The target is a DUF488 family protein from Clostridia, and the sequence used here may represent a single domain of it. Its binding site combines a β-strand, the loop leading into that strand and two nearby helices. The binder is a nanobody of 123 residues.

Target sequence: MGDESTGYGCRAGEWMQGTGRERTHRLYVMSAYETSAADFFEKLKEYNADLVLDIRRKNESQLCGFTKKLDLEYFVNKIVHAQYIHDLNFAPTQVLLDQYVKHWIGWEQYKEGYEALMEERNIVPYFMSRYGAYPSVCILGTDTKKRKSHSQILYSLLRMELNEN

Starting nanobody: QVQLQESGGGLVQPGGSLRLSCAASGDFFSSLNVGWYRQAPGHQRELVAVKLPSGREYYTESVKGRFTISRDNARKMVYLQMNSLKPEDTAVYYCNAFNVSSSEYVLTLTFYWGQGTQVTVSS

Folding the sequences together gives this model.
Amino acid sequence: MGDESTGYGCRAGEWMQGTGRERTHRLYVMSAYETSAADFFEKLKEYNADLVLDIRRKNESQLCGFTKKLDLEYFVNKIVHAQYIHDLNFAPTQVLLDQYVKHWIGWEQYKEGYEALMEERNIVPYFMSRYGAYPSVCILGTDTKKRKSHSQILYSLLRMELNEN
Amino acid sequence: QVQLQESGGGLVQPGGSLRLSCAASGDFFSSLNVGWYRQAPGHQRELVAVKLPSGREYYTESVKGRFTISRDNARKMVYLQMNSLKPEDTAVYYCNAFNVSSSEYVLTLTFYWGQGTQVTVSS
């Protein structure tokens, strides 16, 4: 069974009910920053997202606008027909994040700290066990043109650990 | 295409052992992630163990120290040694392989599944 697109609209549990021999799943990275709501949700539709996995440390402030947790969950459910989950297990600690955003440490030190934290949290099998069943997962982070975020590091960890070339 | 066929399931008493085998066919086996999942009636399929091409292994917490995944790339085999079996290990066990490819911030995971083999742990 090649790339399965028949009757797309699959949810987390649906692939487990079939006898599928081959399934293609995709993982995307998106940012809550530097986007309009229109561009954001049209991108999610383009990805055929089943899950938006929000890995932000903080997402409840009114300053988040349409990406404020409760509003975003509603919009993802109603516009994209996908699930929304906020999972702090992928987020940096507040201390580590503060050190980086206040420029007390650089990207490489932040990356090393985040990687150590993800190793401590056994993040690869955690991700595979809880979210590996979703055919399309969009990881939501905080990248901007000027500042990389932990979503890039998480993507690289998953890529490296699952595809050791 | 990769095809997988499990064997070695059966009925055992609590505390017993079983060794599951999985024969793979197809190209690029040595570059695939290999693993075992299980599904008990009324539950979702869950990860049991995965072994990366690098040799790095991951186990779900409930089987750590009791189960060991291994592979033989020359024979295209995947194994699951299951020791100290408990009634809660009763499930259909599925051999799994997958590859990952990437482009920018898109990972594509292609999963291949076997048909499953029943393991029943009952006194």

Residues are numbered sequentially along each chain, without an antibody numbering scheme. All structures and binding effects described here come from computation rather than experiment.

In the starting complex, the nanobody's CDR3 runs alongside the target's strand, and binder residues L107, L109 and F111 form backbone hydrogen bonds with target residues L27, H25 and R23, respectively. CDR3 side chains also reach the helices, meeting the target's M128, Y155, L158, R159 and L162. CDR1 and CDR2 add contacts to these helices, while framework residues R45 and W113 rest against the target's W15. Each mutant is made from the best design so far and compared with it.

The first mutant changes L to N at position 52 and R to Q at position 56, and scores below the starting design. In CDR2, R56 forms a salt bridge with the target's E161, whereas the neutral glutamine keeps no lasting contact. Position 52 only grazes the target with either side chain, so the lost charge pair is the likelier cause, although the two substitutions are not separated.

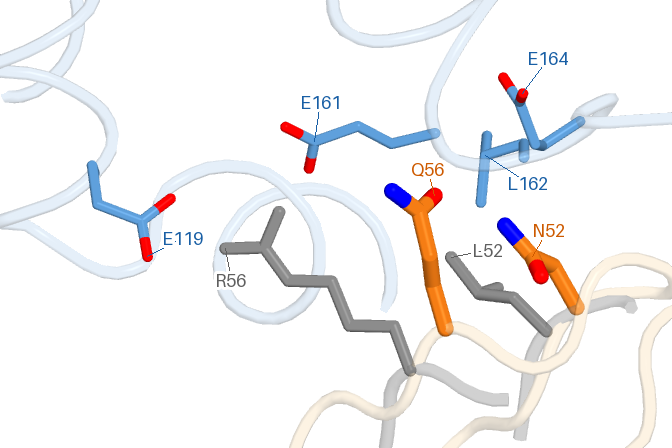
R to Q at position 56 and L to N at position 52 near target E161 and L162, with old side chains in gray, new ones in orange and target residues in blue. These views use one predicted model apiece and draw its polar contacts as dashes; some don't hold up in repeat predictions, and the text doesn't count them.

Combining F to Y at position 98, S to A at position 101 and Y to R at position 105 also gives a score below the start. Originally, F98 lies against the target's M128 and L162, Y105 against its Y155, and S101 only brushes its N163. The mutant cannot be placed reliably on the target, so its new contacts are unknown. A hydroxyl beside nonpolar residues, or a charge in place of an aromatic ring, could each be unfavorable.

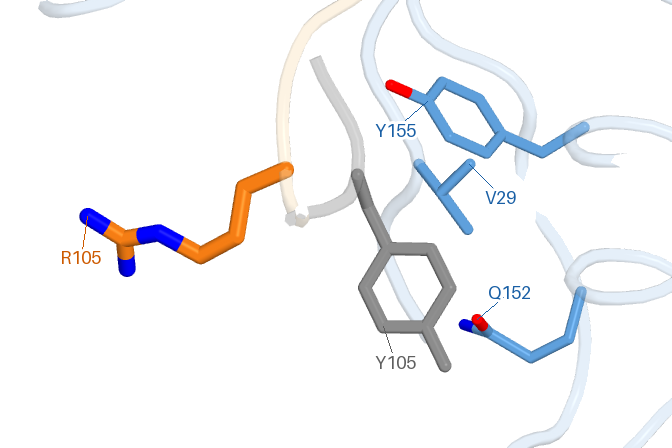
Y to R at position 105, with target V29, Q152 and Y155.

A mutant with Y to L at position 58, V to W at position 100 and L to F at position 109 scores far below the starting design. Before the change, Y58 touches the target's P125, V100 its L162 and N163, and L109 its M128. No dependable binding geometry emerges afterwards. Tryptophan may be too bulky for the space that valine occupies, but this mutant alone cannot assign the loss.

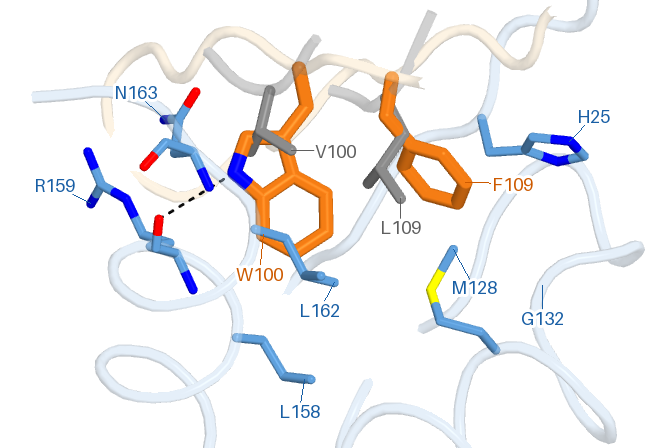
L to F at position 109 and V to W at position 100, with target H25, M128, L162 and N163.

Changing R to L at position 56 and L to Y at position 109 puts the score below the start. Y109 keeps the backbone bond to the target's H25, packs against its H25, M128 and G132, and hydrogen bonds to the G132 backbone. The binder's L52 also gains a contact with target V124. Leucine at 56, however, cannot form the salt bridge to target E161. Both mutants lacking R56 fall short, which suggests that this charge pair matters, though the tyrosine may carry a cost of its own.

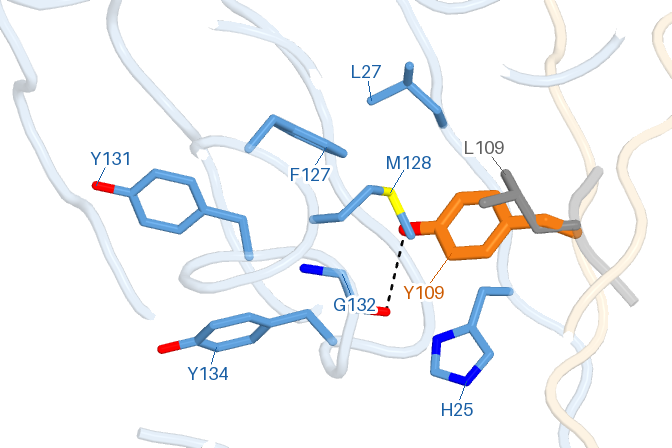
L to Y at position 109, among target H25, M128 and G132.

With F to N at position 29, N to S at position 33 and E to T at position 104, the nanobody scores below the starting design. F29 has no stable target contact, N33 hydrogen bonds to the backbone of target L162, and E104 bonds through its own backbone to target Y155. The mutant's placement is uncertain, but the shorter serine may fail to reach the asparagine's partner.

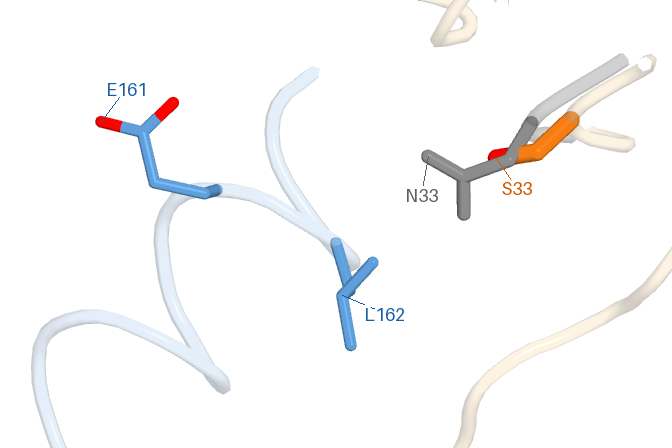
N to S at position 33, beside target E161 and L162.

Three adjacent substitutions, Y to L at position 105, V to I at position 106 and L to S at position 107, score far below the start. Y105 and V106 originally meet the target's Y155 and Y28, while L107 nestles among its L27, Y155, L158 and R159. No reliable complex is predicted for the mutant. A small polar serine would plausibly leave that largely hydrophobic space between strand and helix unfilled.

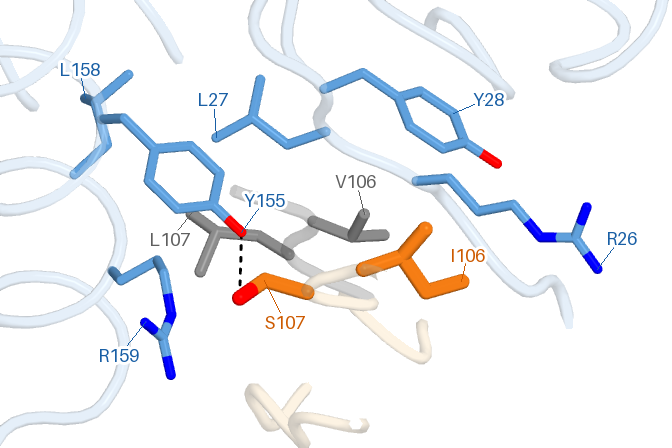
L to S at position 107 and V to I at position 106, with target L27, Y28, Y155, L158 and R159.

The next mutant carries N to G at position 33, F to R at position 98 and Y to I at position 105, and it too scores far below the start. Glycine has no side chain to bond with the backbone of target L162, arginine brings a charge where phenylalanine meets target M128 and L162, and isoleucine removes the ring beside target Y155. Any of these could contribute, and the bound arrangement remains unresolved.

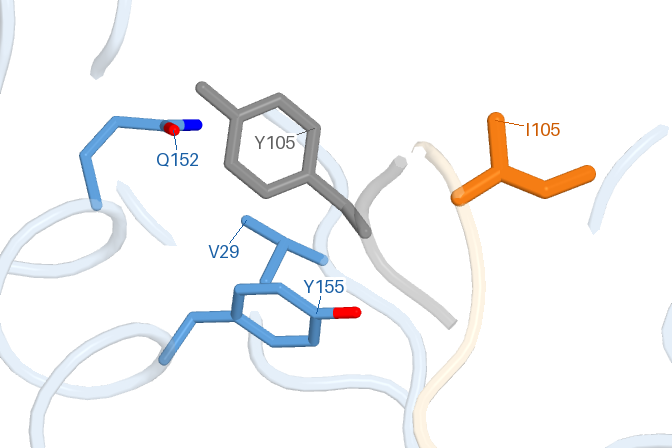
Y to I at position 105, near target V29, Q152 and Y155.

Pairing N to W at position 33 with L to P at position 109 yields a score far below the starting design. L109 pairs through its backbone with the target's H25, and proline, which lacks an amide hydrogen, is poorly suited to strand pairing. Tryptophan meanwhile puts a large ring where N33 bonds to target L162. Both explanations are inferences, since the mutant has no well-defined position on the target.

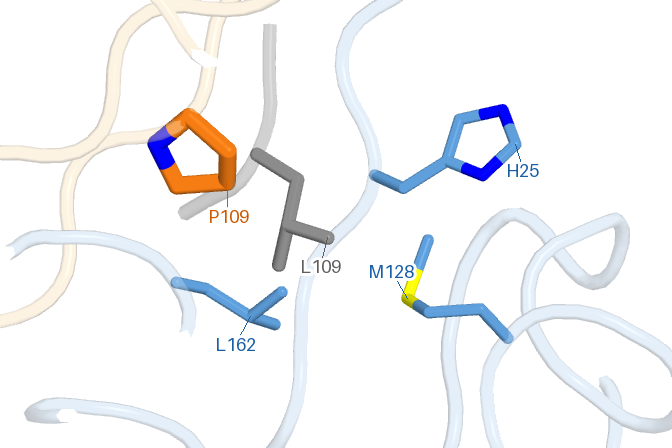
L to P at position 109, with the mutant laid onto the earlier design's pose beside target H25, M128 and L162.

Substituting V to H at position 100 and Y to D at position 105 leaves the design scoring far below the start. Valine's contact with target L162 and N163 and tyrosine's with target Y155 both rely on packing, which the more polar replacements may serve poorly. The prediction is too uncertain to show what either new residue touches.

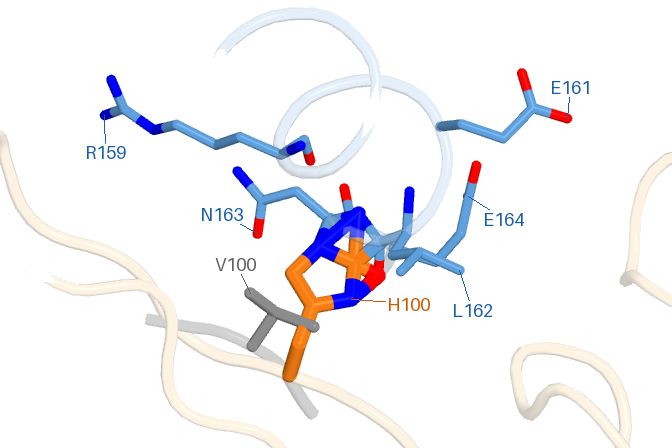
V to H at position 100, with target R159, L162 and N163.

The mutant with T to A at position 110 and F to V at position 111 scores far below the starting design. T110 lies against the target's E22, and F111 covers its H25 and M128 while pairing with the backbone of its R23. Both replacements are smaller and probably give this end of CDR3 less support, although no trustworthy complex is available to confirm it.

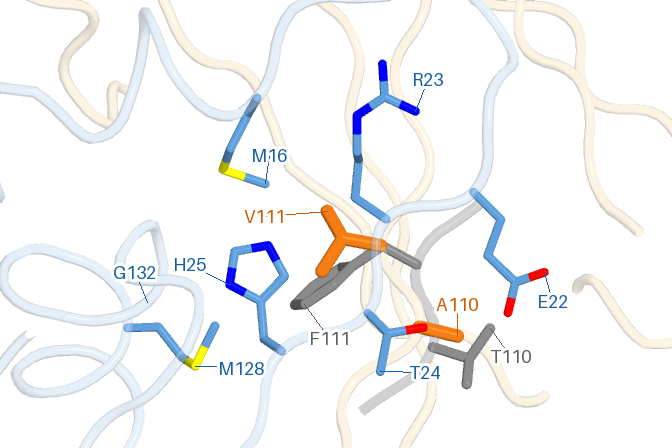
F to V at position 111 and T to A at position 110, with target E22, R23, H25 and M128.

Changing S to N at position 54 and Y to H at position 112 produces a mutant that scores above the start. S54 only skims the target's E164, and N54 has no persistent contact. H112 rests against the target's E22, just as the tyrosine does. These contacts do not explain the gain, and neither substitution can be credited alone. Both are carried forward in what is now the best design so far.

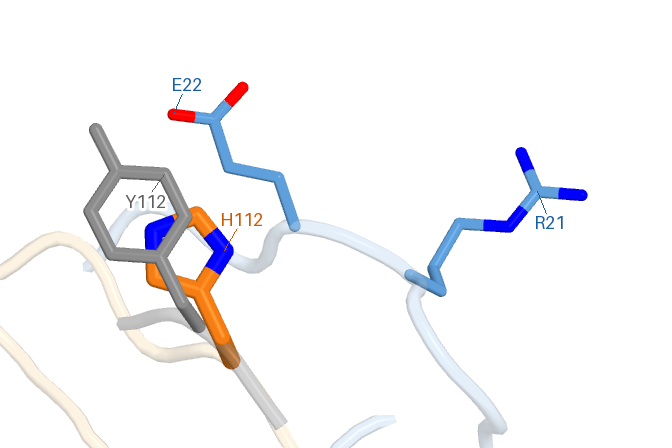
Y to H at position 112, beside target R21 and E22.

On this background, F to W at position 98, V to I at position 106 and L to I at position 107 together score far below the best design so far. In the parent, F98 contacts target L162, V106 contacts target Y28, and L107 sits between the target's strand and helix. The mutant has no reliable placement. All three replacements remain hydrophobic, which suggests that size and branching matter as well as nonpolar character.

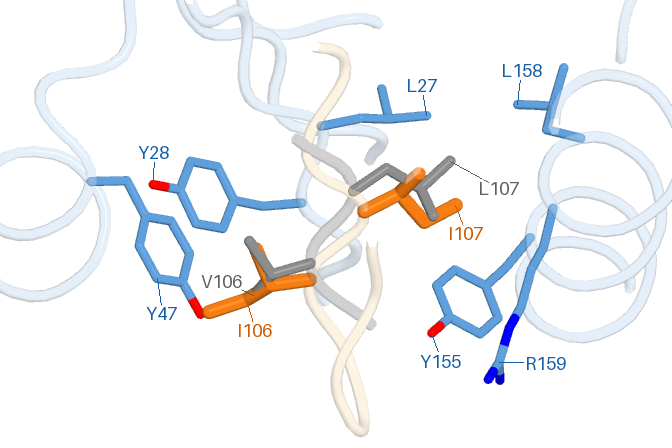
L to I at position 107 and V to I at position 106, with target L27, Y28, Y155 and L158.

A mutant bearing N to S at position 33, F to Q at position 98 and S to G at position 102 likewise scores far below the best design so far. It alters two residues that meet the target's L162 and removes the side chain lying against the target's R159. Its own contacts cannot be established, but poorer packing on this helix and a more flexible CDR3 are plausible costs.

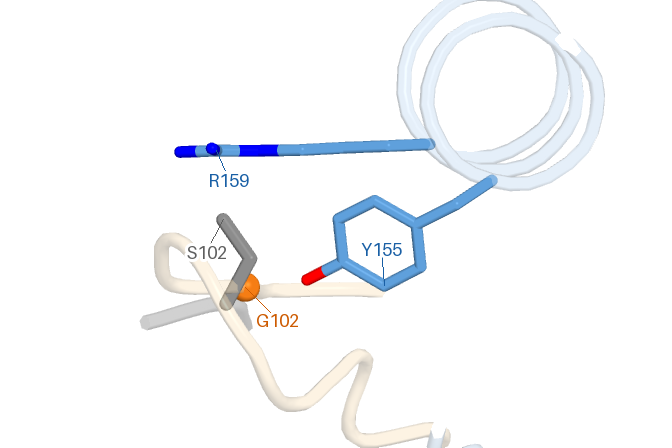
S to G at position 102, near target Y155 and R159.

When N to L at position 33 accompanies L to I at position 52, the score falls far below the best design so far. L52 makes only glancing contact with target E161 and L162, whereas N33 supplies a hydrogen bond to the L162 backbone that a leucine side chain cannot make. The mutant's binding mode is undetermined. Every replacement of N33 up to here accompanies a loss, consistent with a useful bond, although none is tested alone.

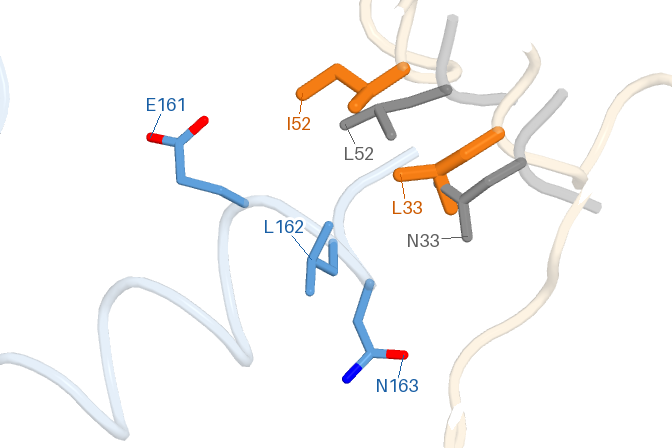
L to I at position 52 and N to L at position 33, with target E161, L162 and N163.

The combination of Y to V at position 105, L to W at position 107 and T to D at position 108 scores far below the best design so far. In that design, Y105 packs against the target's V29, Q152 and Y155, with hydrogen bonds to Q152 and the V29 backbone, while T108 lightly touches the target's strand. Valine cannot reproduce the tyrosine's side-chain interactions, and tryptophan may overfill the space beside target L27 and L158. No dependable structure distinguishes these possibilities.

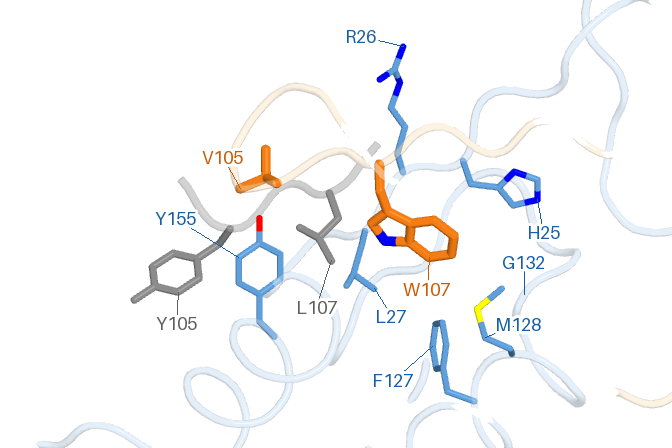
L to W at position 107 and Y to V at position 105, with target H25, L27, M128 and Y155.

Another mutant joins Y to L at position 58, L to M at position 107 and L to F at position 109, and scores far above the best design so far. M107 retains the backbone bond to target L27 and the packing against target L27, Y155, L158 and R159, perhaps because its flexible, unbranched chain adapts to that space. F109 keeps the backbone bond to target H25 and extends its packing from the target's M128 to its H25 and L162. L58 gives up the tyrosine's contact with target P125 and hydrogen bond to target E161, and settles against target V124. Elsewhere, binder residues L47, E61 and S102 gain hydrogen bonds to the target's S129, N122 and N163, respectively.

All three substitutions are kept, and the credit belongs to the set. The same changes at 58 and 109 score far below the start when combined with tryptophan at 100. This casts suspicion on that tryptophan, although the two mutants also differ at positions 54, 107 and 112.

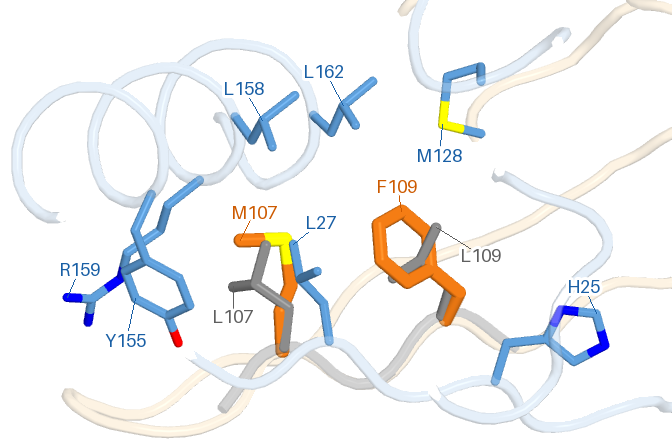
L to M at position 107 and L to F at position 109, with target H25, L27, M128, Y155 and L162.

This mutant is the best design overall and scores far above the start, with a confidently predicted interface. It carries S to N at position 54, Y to L at position 58, L to M at position 107, L to F at position 109 and Y to H at position 112.

Final nanobody: QVQLQESGGGLVQPGGSLRLSCAASGDFFSSLNVGWYRQAPGHQRELVAVKLPNGRELYTESVKGRFTISRDNARKMVYLQMNSLKPEDTAVYYCNAFNVSSSEYVMTFTFHWGQGTQVTVSS

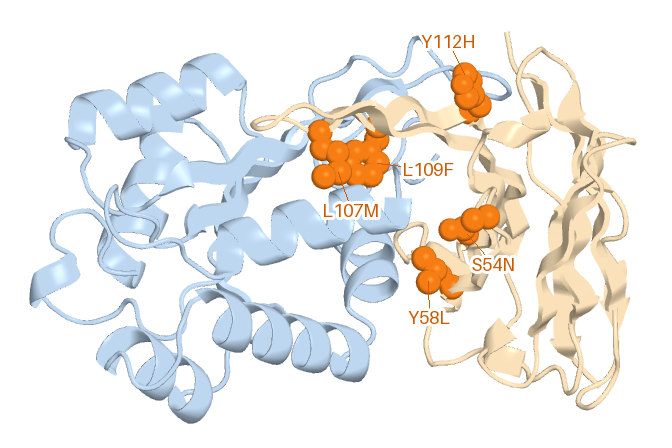
The whole final complex, with the target in pale blue, the binder in pale orange and side chains that differ from the start as orange spheres.

For this target, the predictions favor a CDR3 that pairs its backbone with the strand from R23 to L27 and presents well-fitted hydrophobic side chains at alternating positions. The best combination has methionine at binder position 107 and phenylalanine at 109 and 111, accompanied by leucine at 58 against target V124. Around this core, the binder's F98 and V100 cover the target's L162, N33 hydrogen bonds to that residue's backbone, and a positive R56 pairs with the target's E161, while framework residues pack around the target's W15. Tyrosine is the safer choice at binder position 105, although its contacts vary between models and it is never changed alone.

The predictions disfavor designs that put proline in the paired segment, a small polar, β-branched or very large residue at 107, or smaller side chains at 110 and 111. They also disfavor bulkier or more polar residues at 98 and 100, and the loss of N33 or R56. Because every mutant combines substitutions, these preferences are inferred from groups of changes, and together they indicate that predicted binding is best served by preserving the strand pairing and its polar anchors while refining the hydrophobic fit beside them.